# Substitutions in a minibinder against a plant sulfotransferase

The target was a sulfotransferase from Pentapetalae, a large group of flowering plants. The site combined a partly hydrophobic helix and the charged loop following it with a neighbouring polar region rich in basic residues. The binder was a helical protein of 93 residues. All structures and binding outcomes here were predicted from modelled interfaces, not measured.

Target sequence: MLIDDHFNPRPTDIIVATSPKCGTTWLRALVFSIINRNSFDFNNHPLSKANPRDLVHFLEAHIRGDRSTVSIDGLLSPRLLSTHLPYSLFPKCMTDDASSACRFVYICRDPKDVLVSKWHFANKLRPKELPPLPLEEAFELFSNGVSHYGPFWDHVLGYWKASGEWPKKVLCLKYEDVKEPSGCVRKVAEFLGVPFSPEEEKKWIVEEIVKLCSFESLSNQDVNKSDTRSGENPMSNSDFFRKGEVGDWVNHLSPQMSEILDKITEQKFQGTGFSFH

Starting binder: MSLEEKIEELLEKQGDKMVETFLELDDSSDEAMERTKETFQESIELIKEDEDSTKEDVDKLAKEIEEALESLAKGDKSPLDKMEEKNKKLRSQ

Folding the sequences together gives this model.
């Protein structure tokens, strides 16, 4: 409803969707690289010069207010837009119309890792005059569905159910999907209707995209160094896509907290066929 | 509401708005976040140190912080730069 008043969707729009702290930077870079692979030389690529958030425009910024500095109406189709909005907030012309070519690419992450990542982030930004936010308080809020952009499990479930109902409109990725990056790149390209040709495969274009979108590549660019010199370390960003590795949550969550979150996940996703692992 | 209570309210609100803004950006630069945090903290300290500070001064700073964060979300650092410059000038006096 609200988004309909402020956003005029095009049938060709491509939506990069995430809940915060689920790999947004990587997914923005990935979709941009795939869609625009024939427009730019990998040695002089826009991702080497700009943060992915500047190349894949944030939809909420357009919806919320002053459009004098941010405009999506002038972009060439297909528009690459990113969002943290729940799937249910998008217009039915995008979500319920088989004739629309619009696409959603979504990535999700284990809620235990999301909670810990958000908790660290909040404390990093908290004024020094205030005591740190206790993990137990953050846990209580998160587990009860008090989080940015609504309850985390409902956010994931909305996109997952849509991907089952409309598999040509919604693609859901999990961290397990990214442990083999080249396969993930091909999967997303095929979903977006731009599969790699045999000629592109021979030129190692997929592997160039994997390299371009790696945490090392994105964190080492001059623009990103200017924005990220404040101490974001390469290991922290790579955590978004490590499958099978122990996440930071193990260092912080009690066994009891972990069990509660796992039980909420189990209860919410019962009968859906979804799991994070 | 006392001046101290208003300052505490601003601290909580600034923290919340910082989190909202930088979650929106989701590829946050630690340097950009620290600069923003330090600038706002300095502005608040200047109010706390000034015996003549009023509740209206706190309200004005709250508005400046909100405007700076809204501008940052759009890629415009100018309001933050102005706040930083103002803080340095006040400290040199």
């Amino acid at each position: 409803m609200l988004i309909d008043d402020h956003f005029n969707p095009r049938p060709t729009d491509i939506i990069v969707a995430t809940s915060p702290k689920c790999g947004t930077t990587w997914l923005r870079a990935l979709v941009f690289s795939i869609i625009n692979r024939n427009s730019f030389d990998f040695n002089n690529h826009p991702l080497s010069k700009a943060n992915p958030r500047d190349l894949v425009h944030f939809l909420e910024a357009h919806i919320r207010g002053d459009r004098s500095t941010v405009s999506i109406d002038g972009l060439l189709s297909p528009r690459l837009l990113s969002t943290h909005l729940p799937y249910s907030l998008f217009p039915k012309c995008m979500t319920d119309d088989a004739s629309s070519a619009c696409r959603f690419v979504y990535i999700c992450r284990d809620p235990k890792d999301v909670l810990v990542s958000k908790w660290h982030f909040a404390n990093k930004l908290r004024p020094k005059e205030l005591p740190p936010l206790p993990l137990e308080e953050a846990f209580e809020l998160f587990s009860n569905g008090v989080s940015h952009y609504g309850p985390f499990w409902d956010h994931v479930l909305g996109y997952w159910k849509a991907s089952g109902e409309w598999p040509k409109k919604v693609l859901c990725l999990k961290y397990e999907d990214v442990k083999e990056p080249s396969g993930c790149v091909r999967k997303v390209a095929e979903f977006l209707g731009v599969p790699f040709s045999p000629e592109e495969e021979k030129k190692w274009i997929v592997e160039e995209i994997v390299k371009l979108c790696s945490f090392e590549s994105l964190s080492n660019q001059d623009v990103n160094k200017s924005d990220t010199r404040s101490g974001e370390n390469p290991m922290s960003n790579s955590d978004f896509f490590r499958k099978g590795e122990v996440g930071d949550w193990v260092n912080h969550l009690s066994p009891q907290m972990s069990e509660i979150l796992d039980k909420i996940t189990e209860q919410k996703f019962q009968g859906t066929g979804f799991s994070f692992h | 509401m006392s001046l101290e209570e208003k300052i505490e309210e601003l601290l909580e609100k600034q923290g919340d708005k910082m989190v909202e803004t930088f979650l929106e950006l989701d590829d946050s630069s630690d340097e950009a976040m620290e600069r923003t945090k330090e600038t706002f903290q300095e502005s608040i300290e200047l109010i706390k140190e000034d015996e003549d500070s009023t509740k209206e001064d706190v309200d004005k700073l709250a508005k400046e912080i909100e405007e700076a964060l809204e501008s940052l979300a759009k890629g415009d650092k100018s309001p933050l730069d102005k706040m930083e410059e103002k803080n340095k000038k006040l400290r040199s006096q």

Each candidate was made from the baseline, meaning the best design up to that point, and compared with it.

## Gln41His

Gln41, on binder helix 2, only grazed target Pro127, Lys128 and Glu129. Histidine here was predicted to improve binding and entered the baseline.

His41 lay against target Lys128 and hydrogen-bonded to Glu129. The binder also shifted, bringing its Gln14 onto target Pro127 and its Glu38 into a salt bridge with target Lys128. The gain probably came from this fuller engagement of the loop.

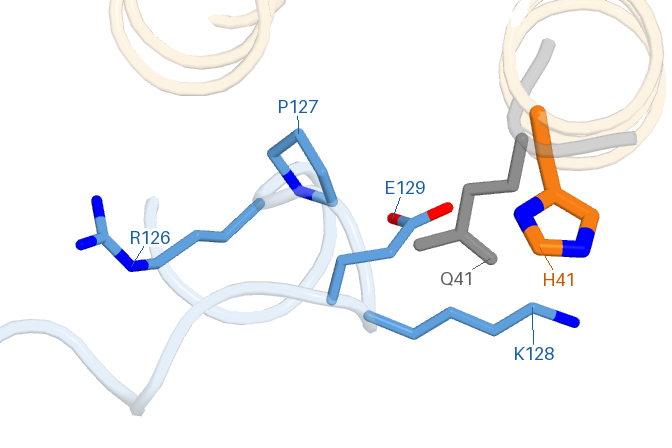
Gln41His beside target Arg126 to Glu129, with the old side chain gray, the new one orange and target residues blue. Here and below, any dashes link polar atoms that lie close in one sampled model; the text counts only contacts that most of the models share.

## Phe22Leu + Asp30Thr

Phe22, on binder helix 1, rested on target Phe121 and Leu125. Asp30, on helix 2, formed salt bridges with target Lys124 and Arg229 and a hydrogen bond to Ser226. The modelled interaction became much weaker, and the pair was dropped.

Leu22 reached only target Leu125, Thr30 had no stable partner, and the shifted binder lost its Glu38 salt bridge. Lost aromatic packing and lost charge pairing could each have contributed.

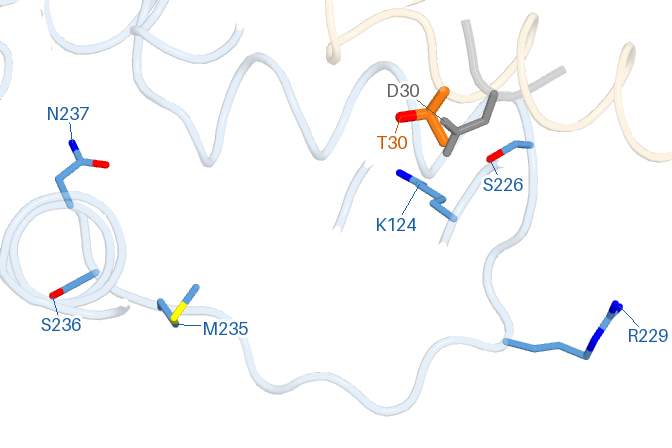
Asp30Thr with target residues including Lys124, Ser226 and Arg229.

## Gly15Ser + Asp26Glu

Gly15, on helix 1, made slight contact with target Leu125 and Pro127. Asp26, in the following binder loop, lay against target Thr24 and His84 and paired with Arg28. This candidate ranked higher and became the baseline.

Ser15 hydrogen-bonded to target Arg126 and met Pro127. Glu26 gave up the salt bridge but hydrogen-bonded to target Thr24 and the Lys21 backbone, while in the adjusted pose binder Asp27 gained a bond to target Thr25. The added hydrogen bonds plausibly helped, though neither substitution was tested alone.

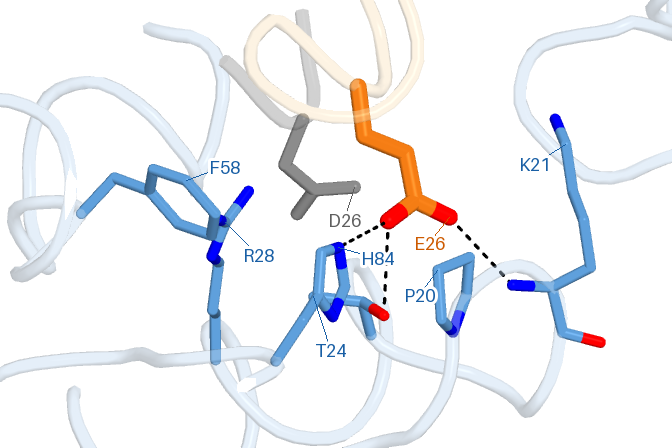
Asp26Glu among target Pro20, Lys21, Thr24, Arg28, Phe58 and His84.

## Ser28Gln

Binder loop residue Ser28 just brushed target Arg53. Glutamine left predicted binding essentially unchanged and was not kept.

Gln28 made only glancing contact with target Asn51 and Arg53, suggesting that the extra length found little to hold.

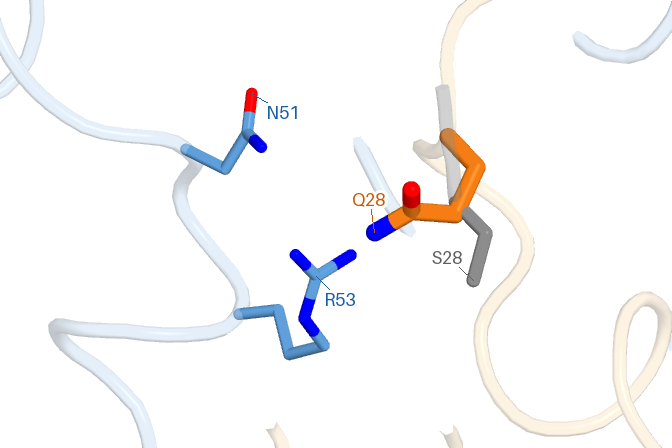
Ser28Gln near target Asn51 and Arg53.

## Met18Phe + Asp27His

Met18, on helix 1, touched target Leu125. In the binder loop, Asp27 hydrogen-bonded to target Thr25, paired with Arg28 and bonded through its backbone to Asn51. Together the substitutions were predicted to impair binding severely, so the baseline stood.

Phe18 still met target Leu125, but His27 lost the aspartate's network and merely skimmed target Arg53 and Asp54. Removing that carboxylate seemed the likelier cause, although the bulkier Phe18 may have contributed, since packing also fell away at binder Gln14, Met33 and Lys37.

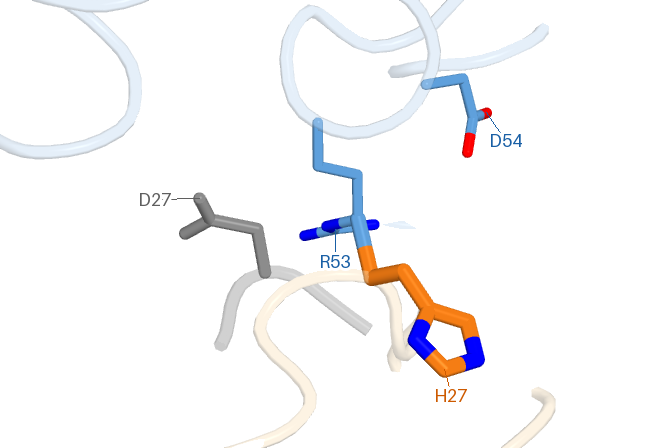
Asp27His near target Arg53 and Asp54, with the old binder superimposed on the new pose.

## Phe22Met + Glu31Asp

Binder Phe22 sat against target Phe121 and Leu125, while Glu31, on helix 2, scarcely reached target Thr228 and Ser230. The candidate ranked lower and was set aside.

Met22 kept both hydrophobic partners and Asp31 met target Ser226, but binder His41 lost its packing against target Lys128. A flexible methionine may have filled the patch less well than a flat ring, though an effect of Asp31 could not be excluded.

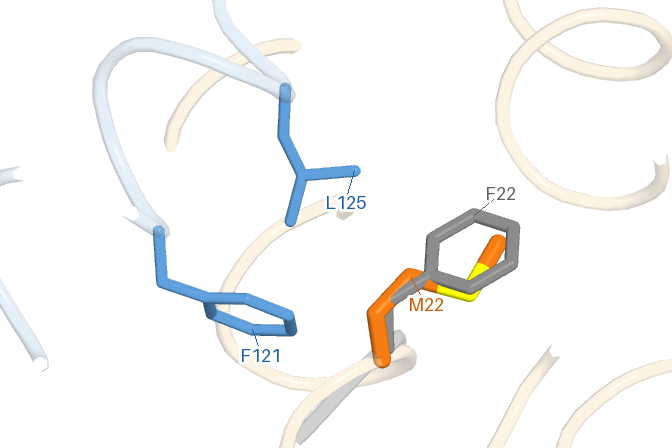
Phe22Met against target Phe121 and Leu125.

## Glu12Ile

Glu12, on helix 1, formed a salt bridge with target Arg126 and leaned on Leu130. With isoleucine the modelled interaction was about as strong, and the baseline stayed.

Ile12 retained the leucine contact, but both the salt bridge and binder Ser15's hydrogen bond to target Arg126 disappeared. Either those bonds mattered little, or new contacts between binder Asp27 and target Arg53 compensated.

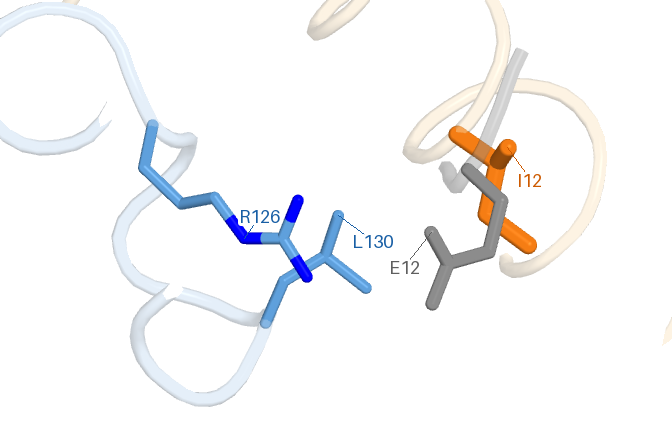
Glu12Ile beside target Arg126 and Leu130.

## Val19Ile + Glu38Asp

Val19, on helix 1, contacted target Ala122, Leu125 and His148, and Glu38, on helix 2, paired with target Lys128. These conservative substitutions made no appreciable difference to the ranking, and neither was adopted.

Ile19 touched only target Ala122, while Asp38 preserved the charge pair. A new salt bridge from binder Lys77 to target Asp227 may have offset the reduced packing.

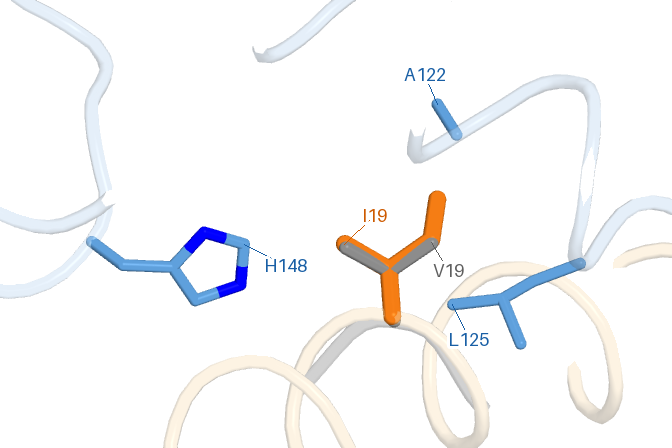
Val19Ile with target Ala122, Leu125 and His148.

## Leu11Ala + Lys74Ser

Leu11, on helix 1, lay across target Pro127, Glu129 and Leu130. Lys74, on helix 3, was marginally in reach of target Arg64 and Asp66. Predicted binding held about level, leaving the baseline in place.

Ala11 kept only target Leu130, and Ser74 brushed target Arg67 to Thr69. Binder Ile44 gained contact with target Glu129, while binder Glu12 and Lys37 lost their bonds to target Arg126. The contacts did not readily explain this tolerance.

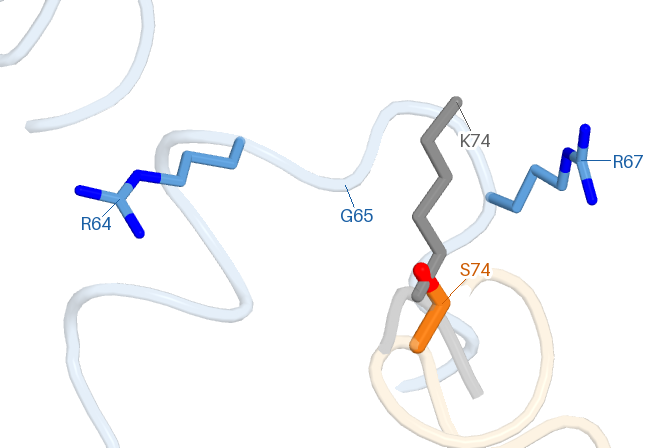
Lys74Ser near target Arg64, Gly65 and Arg67.

## Ala73Lys + Lys74Thr

On helix 3, Ala73 lightly touched target Ala61 and Arg64, as Lys74 did target Arg64 and Asp66. The modelled interaction grew stronger, and both substitutions were carried forward.

Lys73 lay against target Arg64 despite their like charges, and Thr74 grazed target Ser68 and Thr69. Further away, binder Glu26 gained packing with target Pro20, and binder Asp27 met target Arg53 and hydrogen-bonded to its backbone. Local charge offered no clear explanation, so the benefit may have come partly from better seating of the binder loop.

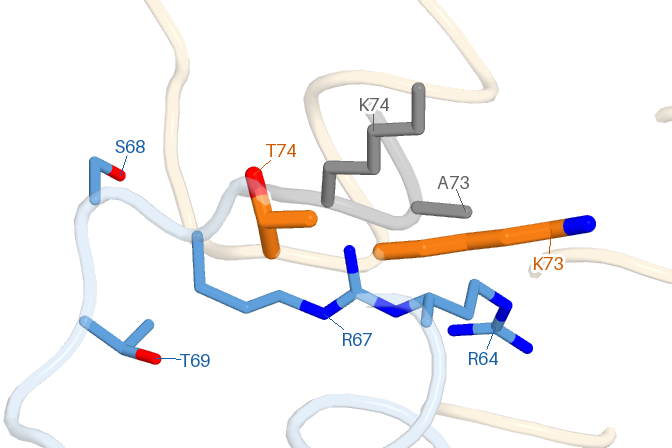
Ala73Lys + Lys74Thr beside target Arg64, Arg67, Ser68 and Thr69.

## Ser29Phe + Glu31Phe

Ser29, in the binder loop, hardly touched target Val223 and Asn224, and binder Glu31 had no consistent partner. Two phenylalanines here were predicted to impair binding and were discarded.

Both rings found contacts, Phe29 with target Thr25, Ser219 and Phe240, and Phe31 with target Asp227. However, binder Asp27 lost its hold on target Thr25 and its packing against Asn51. The added bulk may have displaced more useful polar interactions.

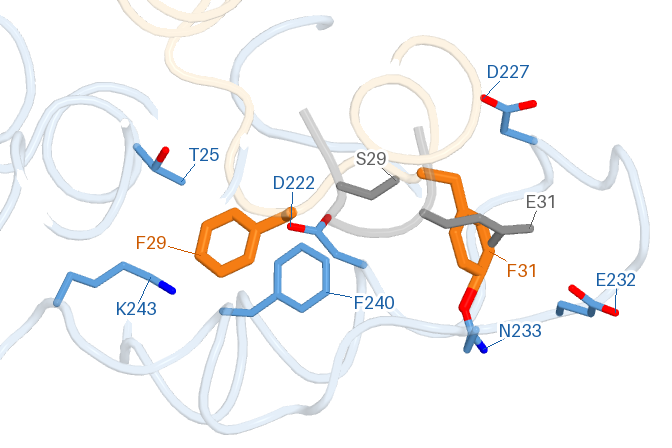
Ser29Phe + Glu31Phe with target residues including Thr25, Asp227 and Phe240.

## Phe22His + Glu26Tyr

Binder Phe22 covered target Phe121 and Leu125, while binder Glu26 engaged target Pro20, Lys21 and Thr24. This candidate ranked far lower and was not retained.

No reliable bound arrangement emerged, so its contacts could not be read. A more polar ring on the hydrophobic patch, a bulky tyrosine in the loop, or both could have been responsible.

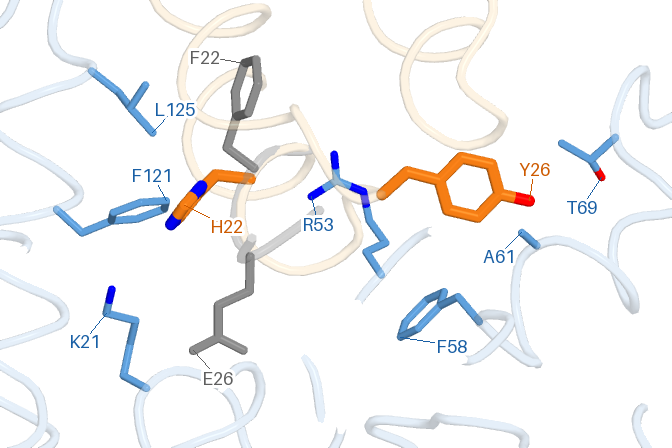
Phe22His + Glu26Tyr superimposed on the earlier design's pose, with target residues including Lys21, Phe121 and Leu125.

## Glu26Pro

Binder Glu26 rested against target Pro20 and Lys21, hydrogen-bonding to Thr24 and the Lys21 backbone. Proline had little effect on predicted binding, and glutamate stayed.

Pro26 touched target Thr24 without either bond. Elsewhere, binder Val19 gained target Leu125 and binder Glu24 bonded to target Tyr149, although other contacts, including the Glu38 salt bridge, were lost. Apparently the hydrogen bonds at position 26 could be traded for other interactions.

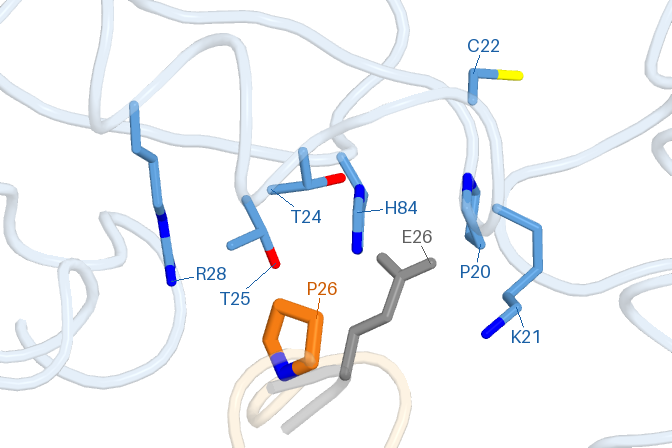
Glu26Pro with target residues including Pro20, Lys21 and Thr24.

## Glu38Leu + Thr74Asp

Binder Glu38 paired with target Lys128, and binder Thr74 skimmed target Ser68 and Thr69. The candidate ranked about level with the baseline and did not replace it.

Asp74 formed salt bridges with target Arg64 and Arg67, and binder Glu70 also paired with the latter. Meanwhile Leu38 scarcely reached target Lys128, and binder His41 slipped off it. A gain on one side may have cancelled a loss on the other.

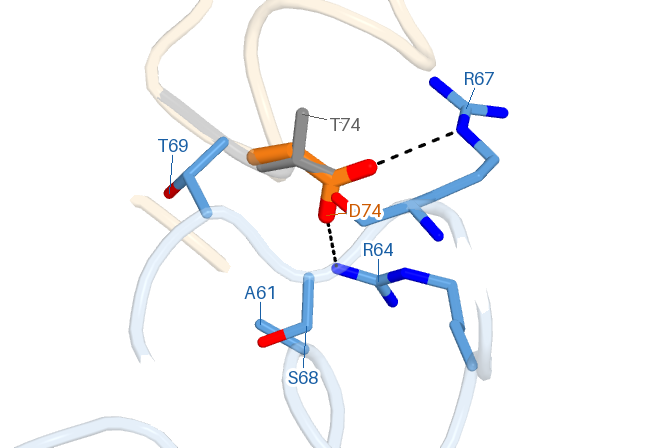
Thr74Asp among target Ala61, Arg64, Arg67, Ser68 and Thr69.

## Gly15Ser + Asp26Glu + Gln41His + Ala73Lys + Lys74Thr

The best design carried these five substitutions. It ranked far higher than the start, and its interface was predicted with confidence.

Final binder: MSLEEKIEELLEKQSDKMVETFLELEDSSDEAMERTKETFHESIELIKEDEDSTKEDVDKLAKEIEEALESLKTGDKSPLDKMEEKNKKLRSQ

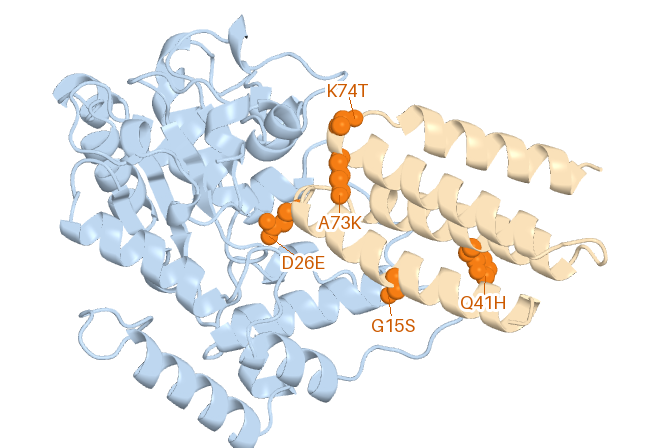
The final complex, with the target pale blue, the binder pale orange and side chains that differ from the start as orange spheres.

## What the predictions favored

The predictions favored a hydrophobic centre, with binder Met18, Val19, Phe22, Leu23 and Met33 covering the surface around target Phe121 and Leu125. Phenylalanine appeared preferable at position 22: leucine, methionine and histidine all occurred in lower-ranked candidates, though always with a second substitution.

Beside that centre, they favored carboxylates at binder positions 27 and 30, facing target Arg28 and Lys124 respectively, again on evidence from paired substitutions. Along target Arg126 to Glu129, binder His41 gave the only individually isolated gain, and Ser15 offered a small hydrogen-bonding side chain. Lys73 with Thr74 was the preferred combination on helix 3.

Binder positions 11, 12, 19, 28 and 38 tolerated the replacements tried, and position 26 accepted glutamate or proline. The models argued against giving up the Phe22 ring, removing the Asp27 or Asp30 charge, or crowding the binder loop with large aromatic residues, even where those added contacts.